A nanobody against a bacterial tautomerase family protein

The target was a bacterial protein of the tautomerase family. The site was a largely helical surface on which acidic and basic side chains lay among a few hydrophobic ones.

Target sequence: MSQVKLYGVREQLLPIRERLSDVVHSCVVDALQFPANKRAHRFFYLDKDDFYWPETASERYVILEFMMMEGRTVETKKRLIHLLYERVCEQLDLAVTDLEICILESPAHNWGFRGMTGDEIQLNYTITI

Starting nanobody: EVQLQESGGGLVQAGGSLRLSCAASGRSISKYEMGWFRQAPGKEREFVAEILKSGLYTYYADSVKGRFTISRDNAKNTVYLQMNSLKPEDTAVYYCAAKDYLESEYAYWGQGTQVTVSS

Backbone model:
């Protein structure tokens, strides 16, 4: 299971949302061998006064938070982050200083869907890569 | 669209070194993620190495880590595979491949170059 929260200033993020979602999903499918038809992206559009960014960034600053089950190797997660920087920054003309990424993992038994915990369900993709 | 041609294969003794080249034409490799794959007789084609568009990030199959190095020279439109400490198990046809933007699969392949490592 992999879910993505995408945060940014409304006026900057809203116009690019579809392209950003497509590019991010391409990285998830590639790095995590995630099913291409299982996209779970949630956009959080913030008013400019409600969103602070570092001095090295601009109002185009975007935060990506990935929530996923434990099981991927360190190398796989680093490859996901490297792909995101390569593809997102190029395709959206975004500075590397305007993109921040966090991966949050939790054990399968902390997930619930279809009336079951994540360790009770048979997934159609591997999480041990 | 992009066309890939490998070269530099041959016969080498175990412990030796070999450098493969992949010359691209038709399109600049600066727009692609590039990789090397290999196929031994009777086996499925397997991943060897990958280098991302910037050239800053590389990934290797466990069987070749520490011995093989992938690199790219976008100005020469060429990708390289430096193979050191070669073993008989490295004997295979080596293929260069390119992956399009937003794709998860390599779409463009060279014809391959034979590498034979004698014991």
């Amino acid at each position: 299971m992999s879910q993505v929260k995408l945060y940014g200033v409304r006026e900057q993020l809203l116009p690019i949302r579809e392209r950003l979602s497509d590019v991010v999903h391409s990285c998830v499918v590639d790095a995590l061998q995630f099913p291409a038809n299982k996209r779970a992206h949630r956009f959080f559009y913030l008013d400019k006064d409600d969103f602070y960014w570092p001095e090295t960034a601009s109002e185009r600053y975007v935060i990506l938070e990935f929530m996923m089950m434990e099981g991927r190797t360190v190398e796989t997660k680093k490859r996901l982050i490297h792909l995101l920087y390569e593809r997102v920054c190029e395709q959206l003309d975004l500075a590397v200083t305007d993109l921040e990424i966090c991966i949050l993992e939790s054990p399968a038994h902390n997930w619930g869907f279809r009336g079951m915990t994540g360790d009770e369900i048979q997934l159609n993709y591997t999480i041990t890569i | 669209e992009v066309q890939l041609q490998e070269s530099g294969g041959g016969l080498v003794q175990a412990g030796g070194s070999l450098r493969l080249s992949c010359a691209a034409s038709g399109r600049s490799i600066s727009k692609y993620e590039m990789g090397w794959f290999r196929q031994a007789p009777g086996k499925e084609r397997e991943f060897v190495a990958e280098i991302l568009k910037s050239g800053l990030y590389t990934y290797y199959a466990d069987s070749v880590k520490g011995r093989f190095t992938i690199s790219r020279d976008n100005a020469k439109n060429t990708v390289y595979l430096q193979m050191n400490s070669l073993k008989p198990e490295d004997t295979a046809v080596y293929y260069c491949a390119a992956k399009d933007y937003l794709e998860s699969e390599y779409a463009y392949w060279g014809q391959g170059t034979q590498v034979t490592v004698s014991s």

Every structure and binding effect described here was computed, not measured. Residues are numbered sequentially along each chain, without an antibody scheme. Each step mutated the parent, meaning the best nanobody up to that point.

The first step put asparagine in place of Tyr57, a CDR2 residue lying against the target's His82 and Glu86. Bearing this mutation, the nanobody was predicted to bind far less strongly. It could not be placed reliably on the target, probably because a short amide cannot cover the surface that the ring did.

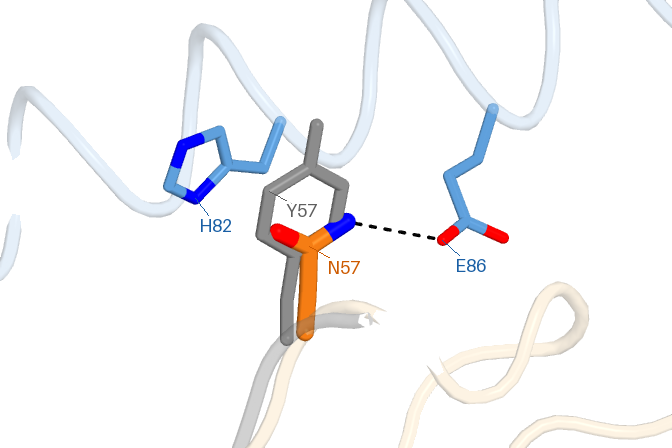
Asparagine in place of Tyr57, with the old side chain gray, the new one orange and the target's His82 and Glu86 blue. Dashes in these pictures mark polar contacts in a single prediction; the text follows the consensus of the predictions, so the two can differ.

Next came histidine in place of Lys53, which had formed a salt bridge from CDR2 to the target's Glu90. Relative to the parent, this variant was expected to bind about the same. His53 rested against the target's Glu86 and hydrogen-bonded to its side chain and backbone, while the nanobody's Lys31 took over the bridge to Glu90. The exchange seemed even, and the parent was kept.

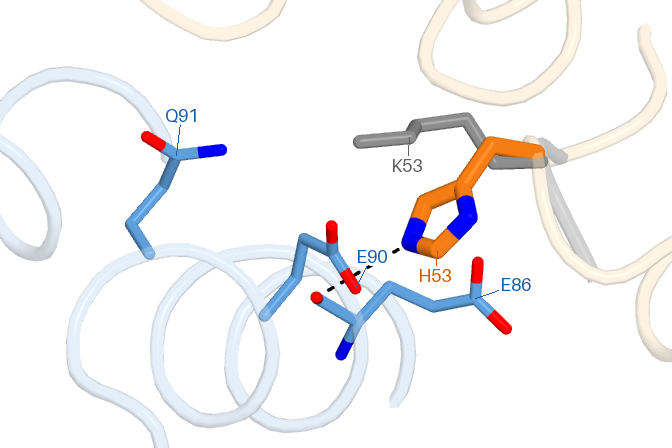
Histidine in place of Lys53, with the target's Glu86, Glu90 and Gln91.

The third step tried valine in place of Leu52, which nestled among the target's His82, Leu83 and Glu86. This variant's computed binding was far weaker than the parent's, and no dependable complex emerged. Valine is also hydrophobic, but it is shorter and branches nearer the backbone, so it probably could not fill the same space.

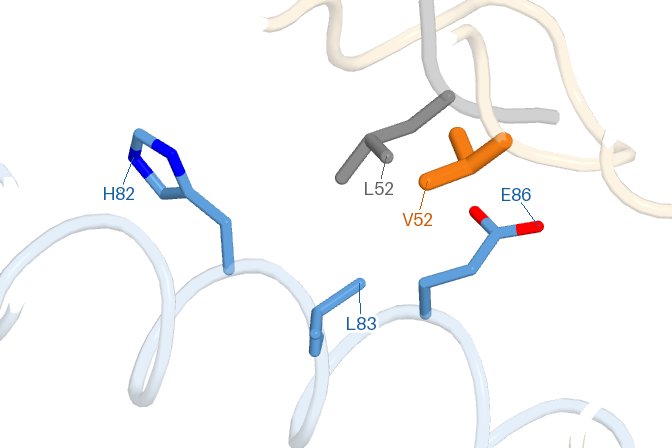
Valine in place of Leu52, beside the target's His82, Leu83 and Glu86.

Valine in place of Leu52 was then paired with aspartate in place of Ser104, a CDR3 residue touching the target's Val29 and Asp30. With these mutations the modelled interaction was undermined, though less severely than with valine alone. The binding geometry remained uncertain. The shortened residue 52 was the likely liability, and the contacts did not explain the milder loss.

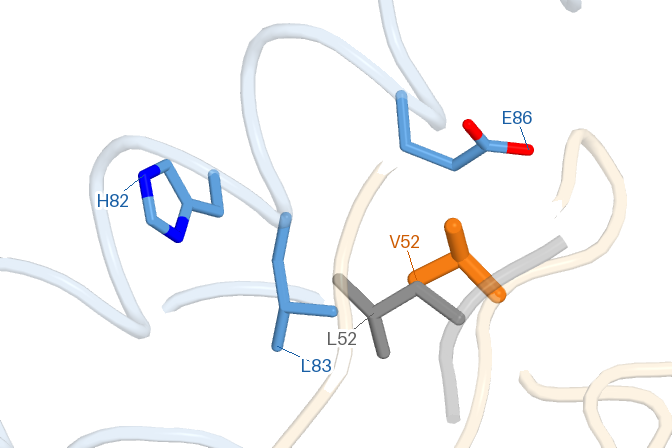
Valine in place of Leu52 in the double mutant, with the target's His82, Leu83 and Glu86.

The fifth step put arginine in place of both Glu50, which was salt-bridged to the target's Arg79, and Tyr101, which touched and hydrogen-bonded to the target's Gln91. The variant behaved in the prediction as a severely compromised binder, without a well-defined position. Repulsion from the target's Arg79 and Arg87 was plausible, but neither mutation was tested alone.

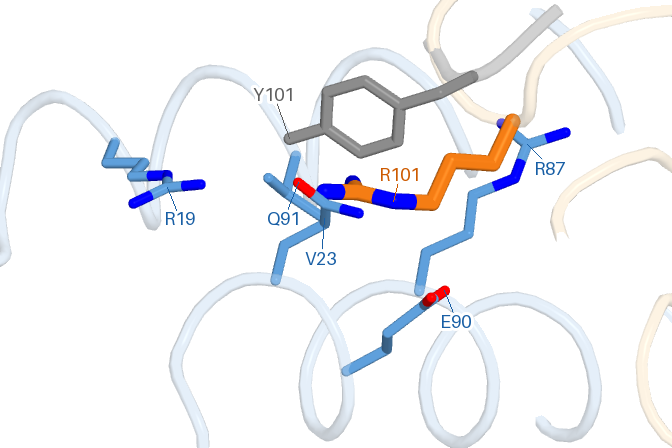
Arginine in place of Tyr101, laid onto the parent's pose near the target's Arg19, Val23, Arg87, Glu90 and Gln91.

Phenylalanine in place of Tyr32 removed a hydroxyl from a CDR1 residue with no persistent target contact. Carrying it, the nanobody was predicted to bind with essentially unchanged strength. The new ring also stayed out of the interface, which probably explained the indifference, although the nanobody's Leu102 now touched the target's Gln91. The starting design remained the parent.

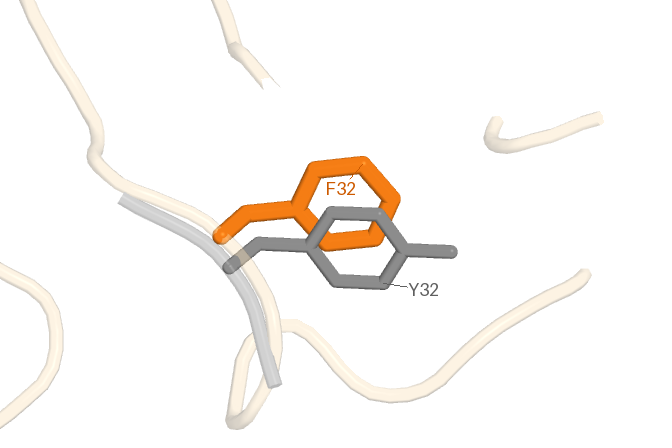
Phenylalanine in place of Tyr32, with no target residue near enough to draw.

The seventh step combined histidine in place of Lys53 with phenylalanine in place of Tyr101, altering the partners of the target's Glu90 and Gln91, respectively. Relative to the parent, the pair was expected to bind better, and both were carried forward. His53 again engaged the target's Glu86, and the nanobody's Lys31 bridged to Glu90. Phe101 had no steady partner, but its neighbour Leu102 leaned on the target's Arg87, to which the nanobody's Glu103 made a backbone hydrogen bond. Since His53 alone had been neutral, the gain seemed to need Phe101, alone or in combination, perhaps because losing the hydroxyl let CDR3 resettle.

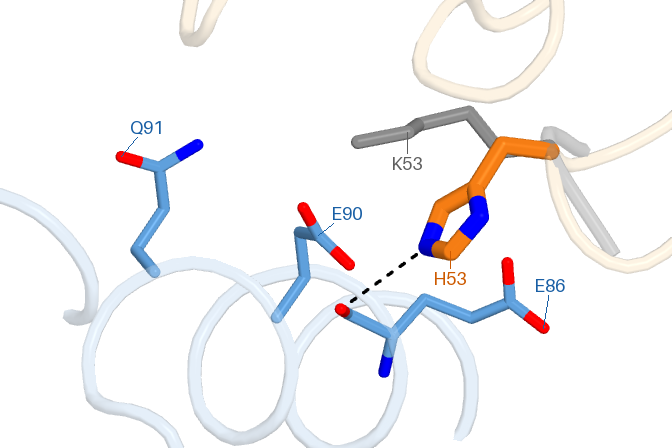
Histidine in place of Lys53 in the double mutant, with the target's Glu86, Glu90 and Gln91.

The new parent then received lysine in place of Glu33 and aspartate in place of both Ser54 and Tyr57. Glu33 had paired with the target's Arg87 close to its Asp30, Ser54 had hydrogen-bonded to its Glu86, and Tyr57 had covered its His82 and Glu86. Together the mutations badly undermined the computed interaction, leaving no trustworthy arrangement. Each could have brought like charges together, and replacing Tyr57 had already been costly, so the blame could not be assigned.

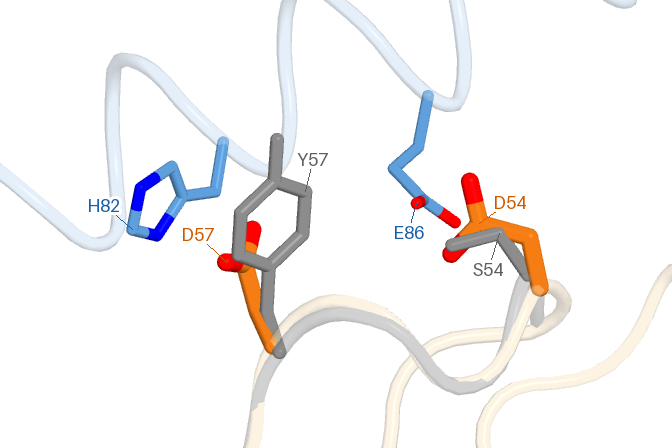
Aspartate in place of Tyr57 and Ser54, laid onto the parent's pose beside the target's His82 and Glu86.

The ninth step put serine in place of Glu103, whose backbone bonded to the target's Arg87. The variant behaved as an improved binder in the prediction and became the parent. Serine kept that bond, and the nanobody's Glu33 gained contact with the target's Leu83. Trimming a charged side chain with no partner may have eased the fit, though the contacts changed too little to be sure.

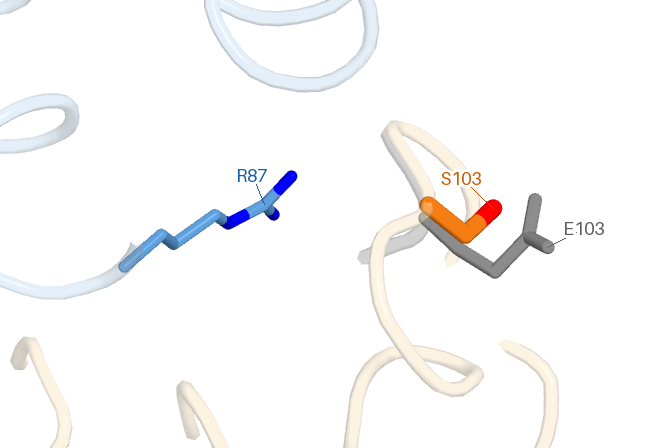
Serine in place of Glu103, with the target's Arg87.

Leucine in place of Glu33 followed, changing a residue that touched the target's Leu83, bridged to its Arg87 and sat near its Asp30. With this mutation, the nanobody was predicted to bind less strongly. Leucine only grazed those residues and the target's Arg79. Elsewhere, His53 lost hydrogen bonds to the target's Glu86 and Lys31 lost packing against its Glu90, while Tyr59 and Phe101 gained contact with its Glu75 and Arg87, respectively. The salt bridge was apparently worth more than relief from the neighbouring negative charge.

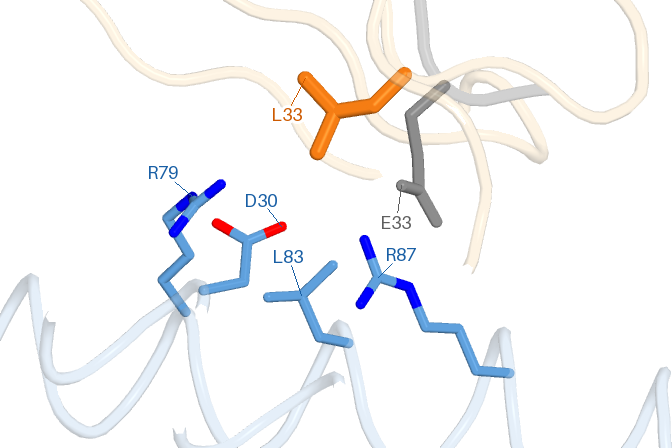
Leucine in place of Glu33, with the target's Asp30, Arg79, Leu83 and Arg87.

The eleventh step put glutamine in place of Glu50 and tryptophan in place of Tyr59. Both old residues met the target's Arg79, and Tyr59 also hydrogen-bonded to its His82. Compared with the parent, the variant was expected to bind far worse, and it found no convincing position. Glutamine lacks the charge for a salt bridge, while tryptophan adds bulk and lacks the hydroxyl; either could have been responsible.

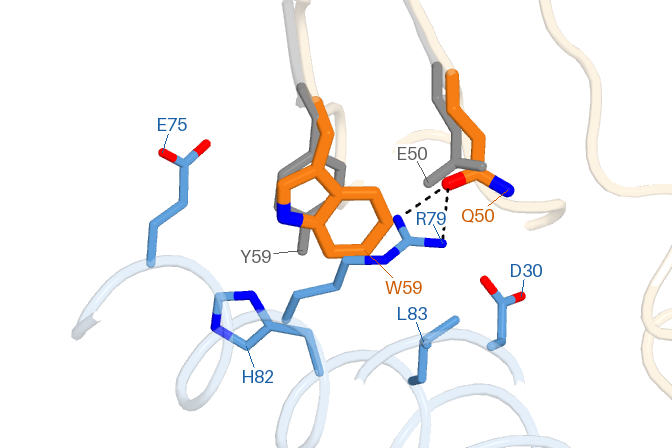
Tryptophan in place of Tyr59 and glutamine in place of Glu50, with the target's Asp30, Glu75, Arg79, His82 and Leu83.

Phenylalanine in place of Tyr32, still without a steady target partner, was then tried on the current parent. This variant's modelled binding was on par with the parent's, and it was not kept. Phe32 made no lasting contact either, and the nanobody's Glu33 lost its packing against the target's Leu83, suggesting that this contact mattered little.

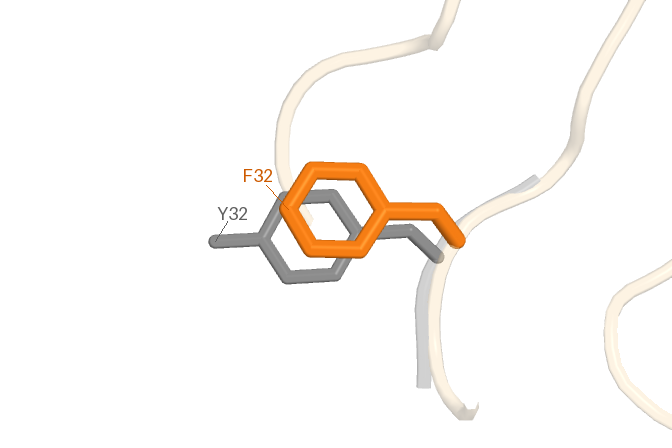
Phenylalanine in place of Tyr32, with no target residue close enough to show.

The thirteenth step brought arginine in place of Glu50, glutamine in place of His53 and phenylalanine in place of Leu102. On the target, the first had engaged Arg79, the second Glu86 and Glu90, and the third Arg87 and Gln91. Owing to these mutations, the predicted interaction was greatly weakened, with no reliable complex. Arginine facing the target's Arg79 was a natural suspect, though lost hydrogen bonds or a crowded ring could also have contributed.

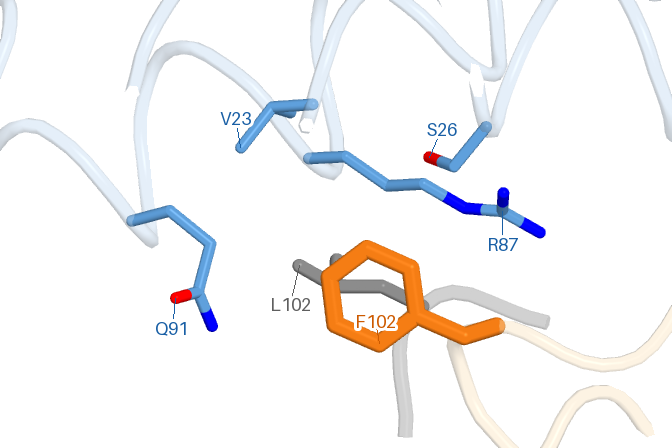
Phenylalanine in place of Leu102, with the target's Val23, Ser26, Arg87 and Gln91.

Aspartate in place of Lys99 reversed a CDR3 charge that paired with the target's Asp30 while lying close to its Arg79 and Arg87. The variant was modelled as a severely compromised binder whose placement was unresolved. Although the arginines might have welcomed an acid, turning the bridge to Asp30 into a repulsion apparently outweighed that attraction.

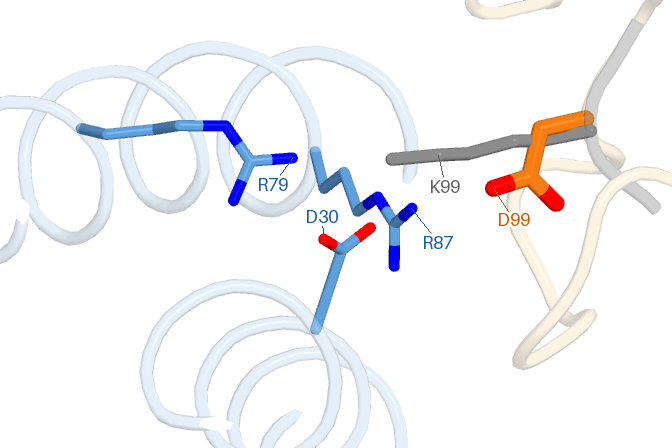
Aspartate in place of Lys99, laid onto the parent's pose among the target's Asp30, Arg79 and Arg87.

The next step put leucine in place of Lys31, phenylalanine in place of Tyr32 and isoleucine in place of Glu105. Only Lys31 had a steady partner, lying against the target's Glu90 in a salt bridge. Bearing these mutations, the nanobody was predicted to bind more strongly, and all were kept. Leu31 still rested on Glu90, without the bridge, while Phe32 and Ile105 had no persistent contacts. Phe32 alone had been neutral, which pointed toward the other mutations or the combination, but the contacts did not explain the gain.

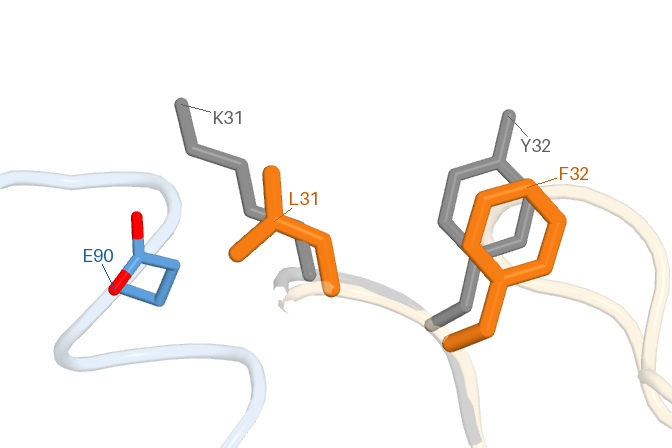
Leucine in place of Lys31 and phenylalanine in place of Tyr32, with the target's Glu90.

That design was the best overall, carrying Leu31, Phe32, His53, Phe101, Ser103 and Ile105. It was predicted to bind far better than the start, through a confidently modelled interface in which Phe101 now touched the target's Gln91.

Final nanobody: EVQLQESGGGLVQAGGSLRLSCAASGRSISLFEMGWFRQAPGKEREFVAEILHSGLYTYYADSVKGRFTISRDNAKNTVYLQMNSLKPEDTAVYYCAAKDFLSSIYAYWGQGTQVTVSS

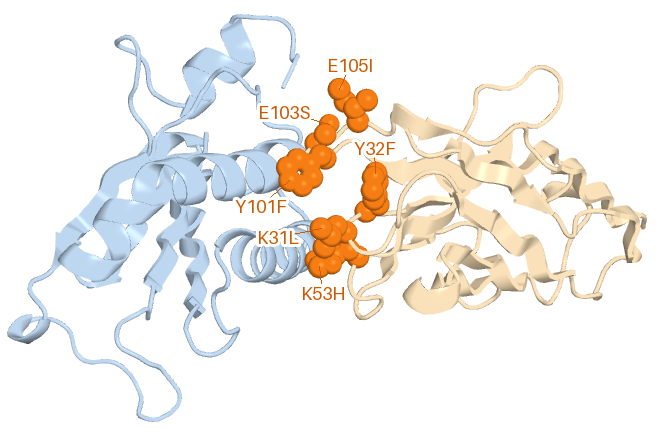
The whole final complex, with the target pale blue, the nanobody pale orange and the side chains that differ from the start as orange spheres.

For this target, the predictions favored a binder that covered its His82, Leu83 and Glu86, using leucine at position 52 and tyrosine at 57, with hydrogen-bonding side chains nearby at 53, 54 and 59. They also favored matched charges: lysine at 99 for the target's Asp30, an acid at 33 for its Arg87, and probably an acid at 50 for its Arg79, although positions 50, 54 and 59 were never changed alone. Around that core they preferred a small serine at 103, histidine at 53 together with phenylalanine at 101, and hydrophobic residues at 31, 32 and 105 as a set. They argued against shrinking the binder's Leu52 or Tyr57, and against neutralizing or reversing its central charges.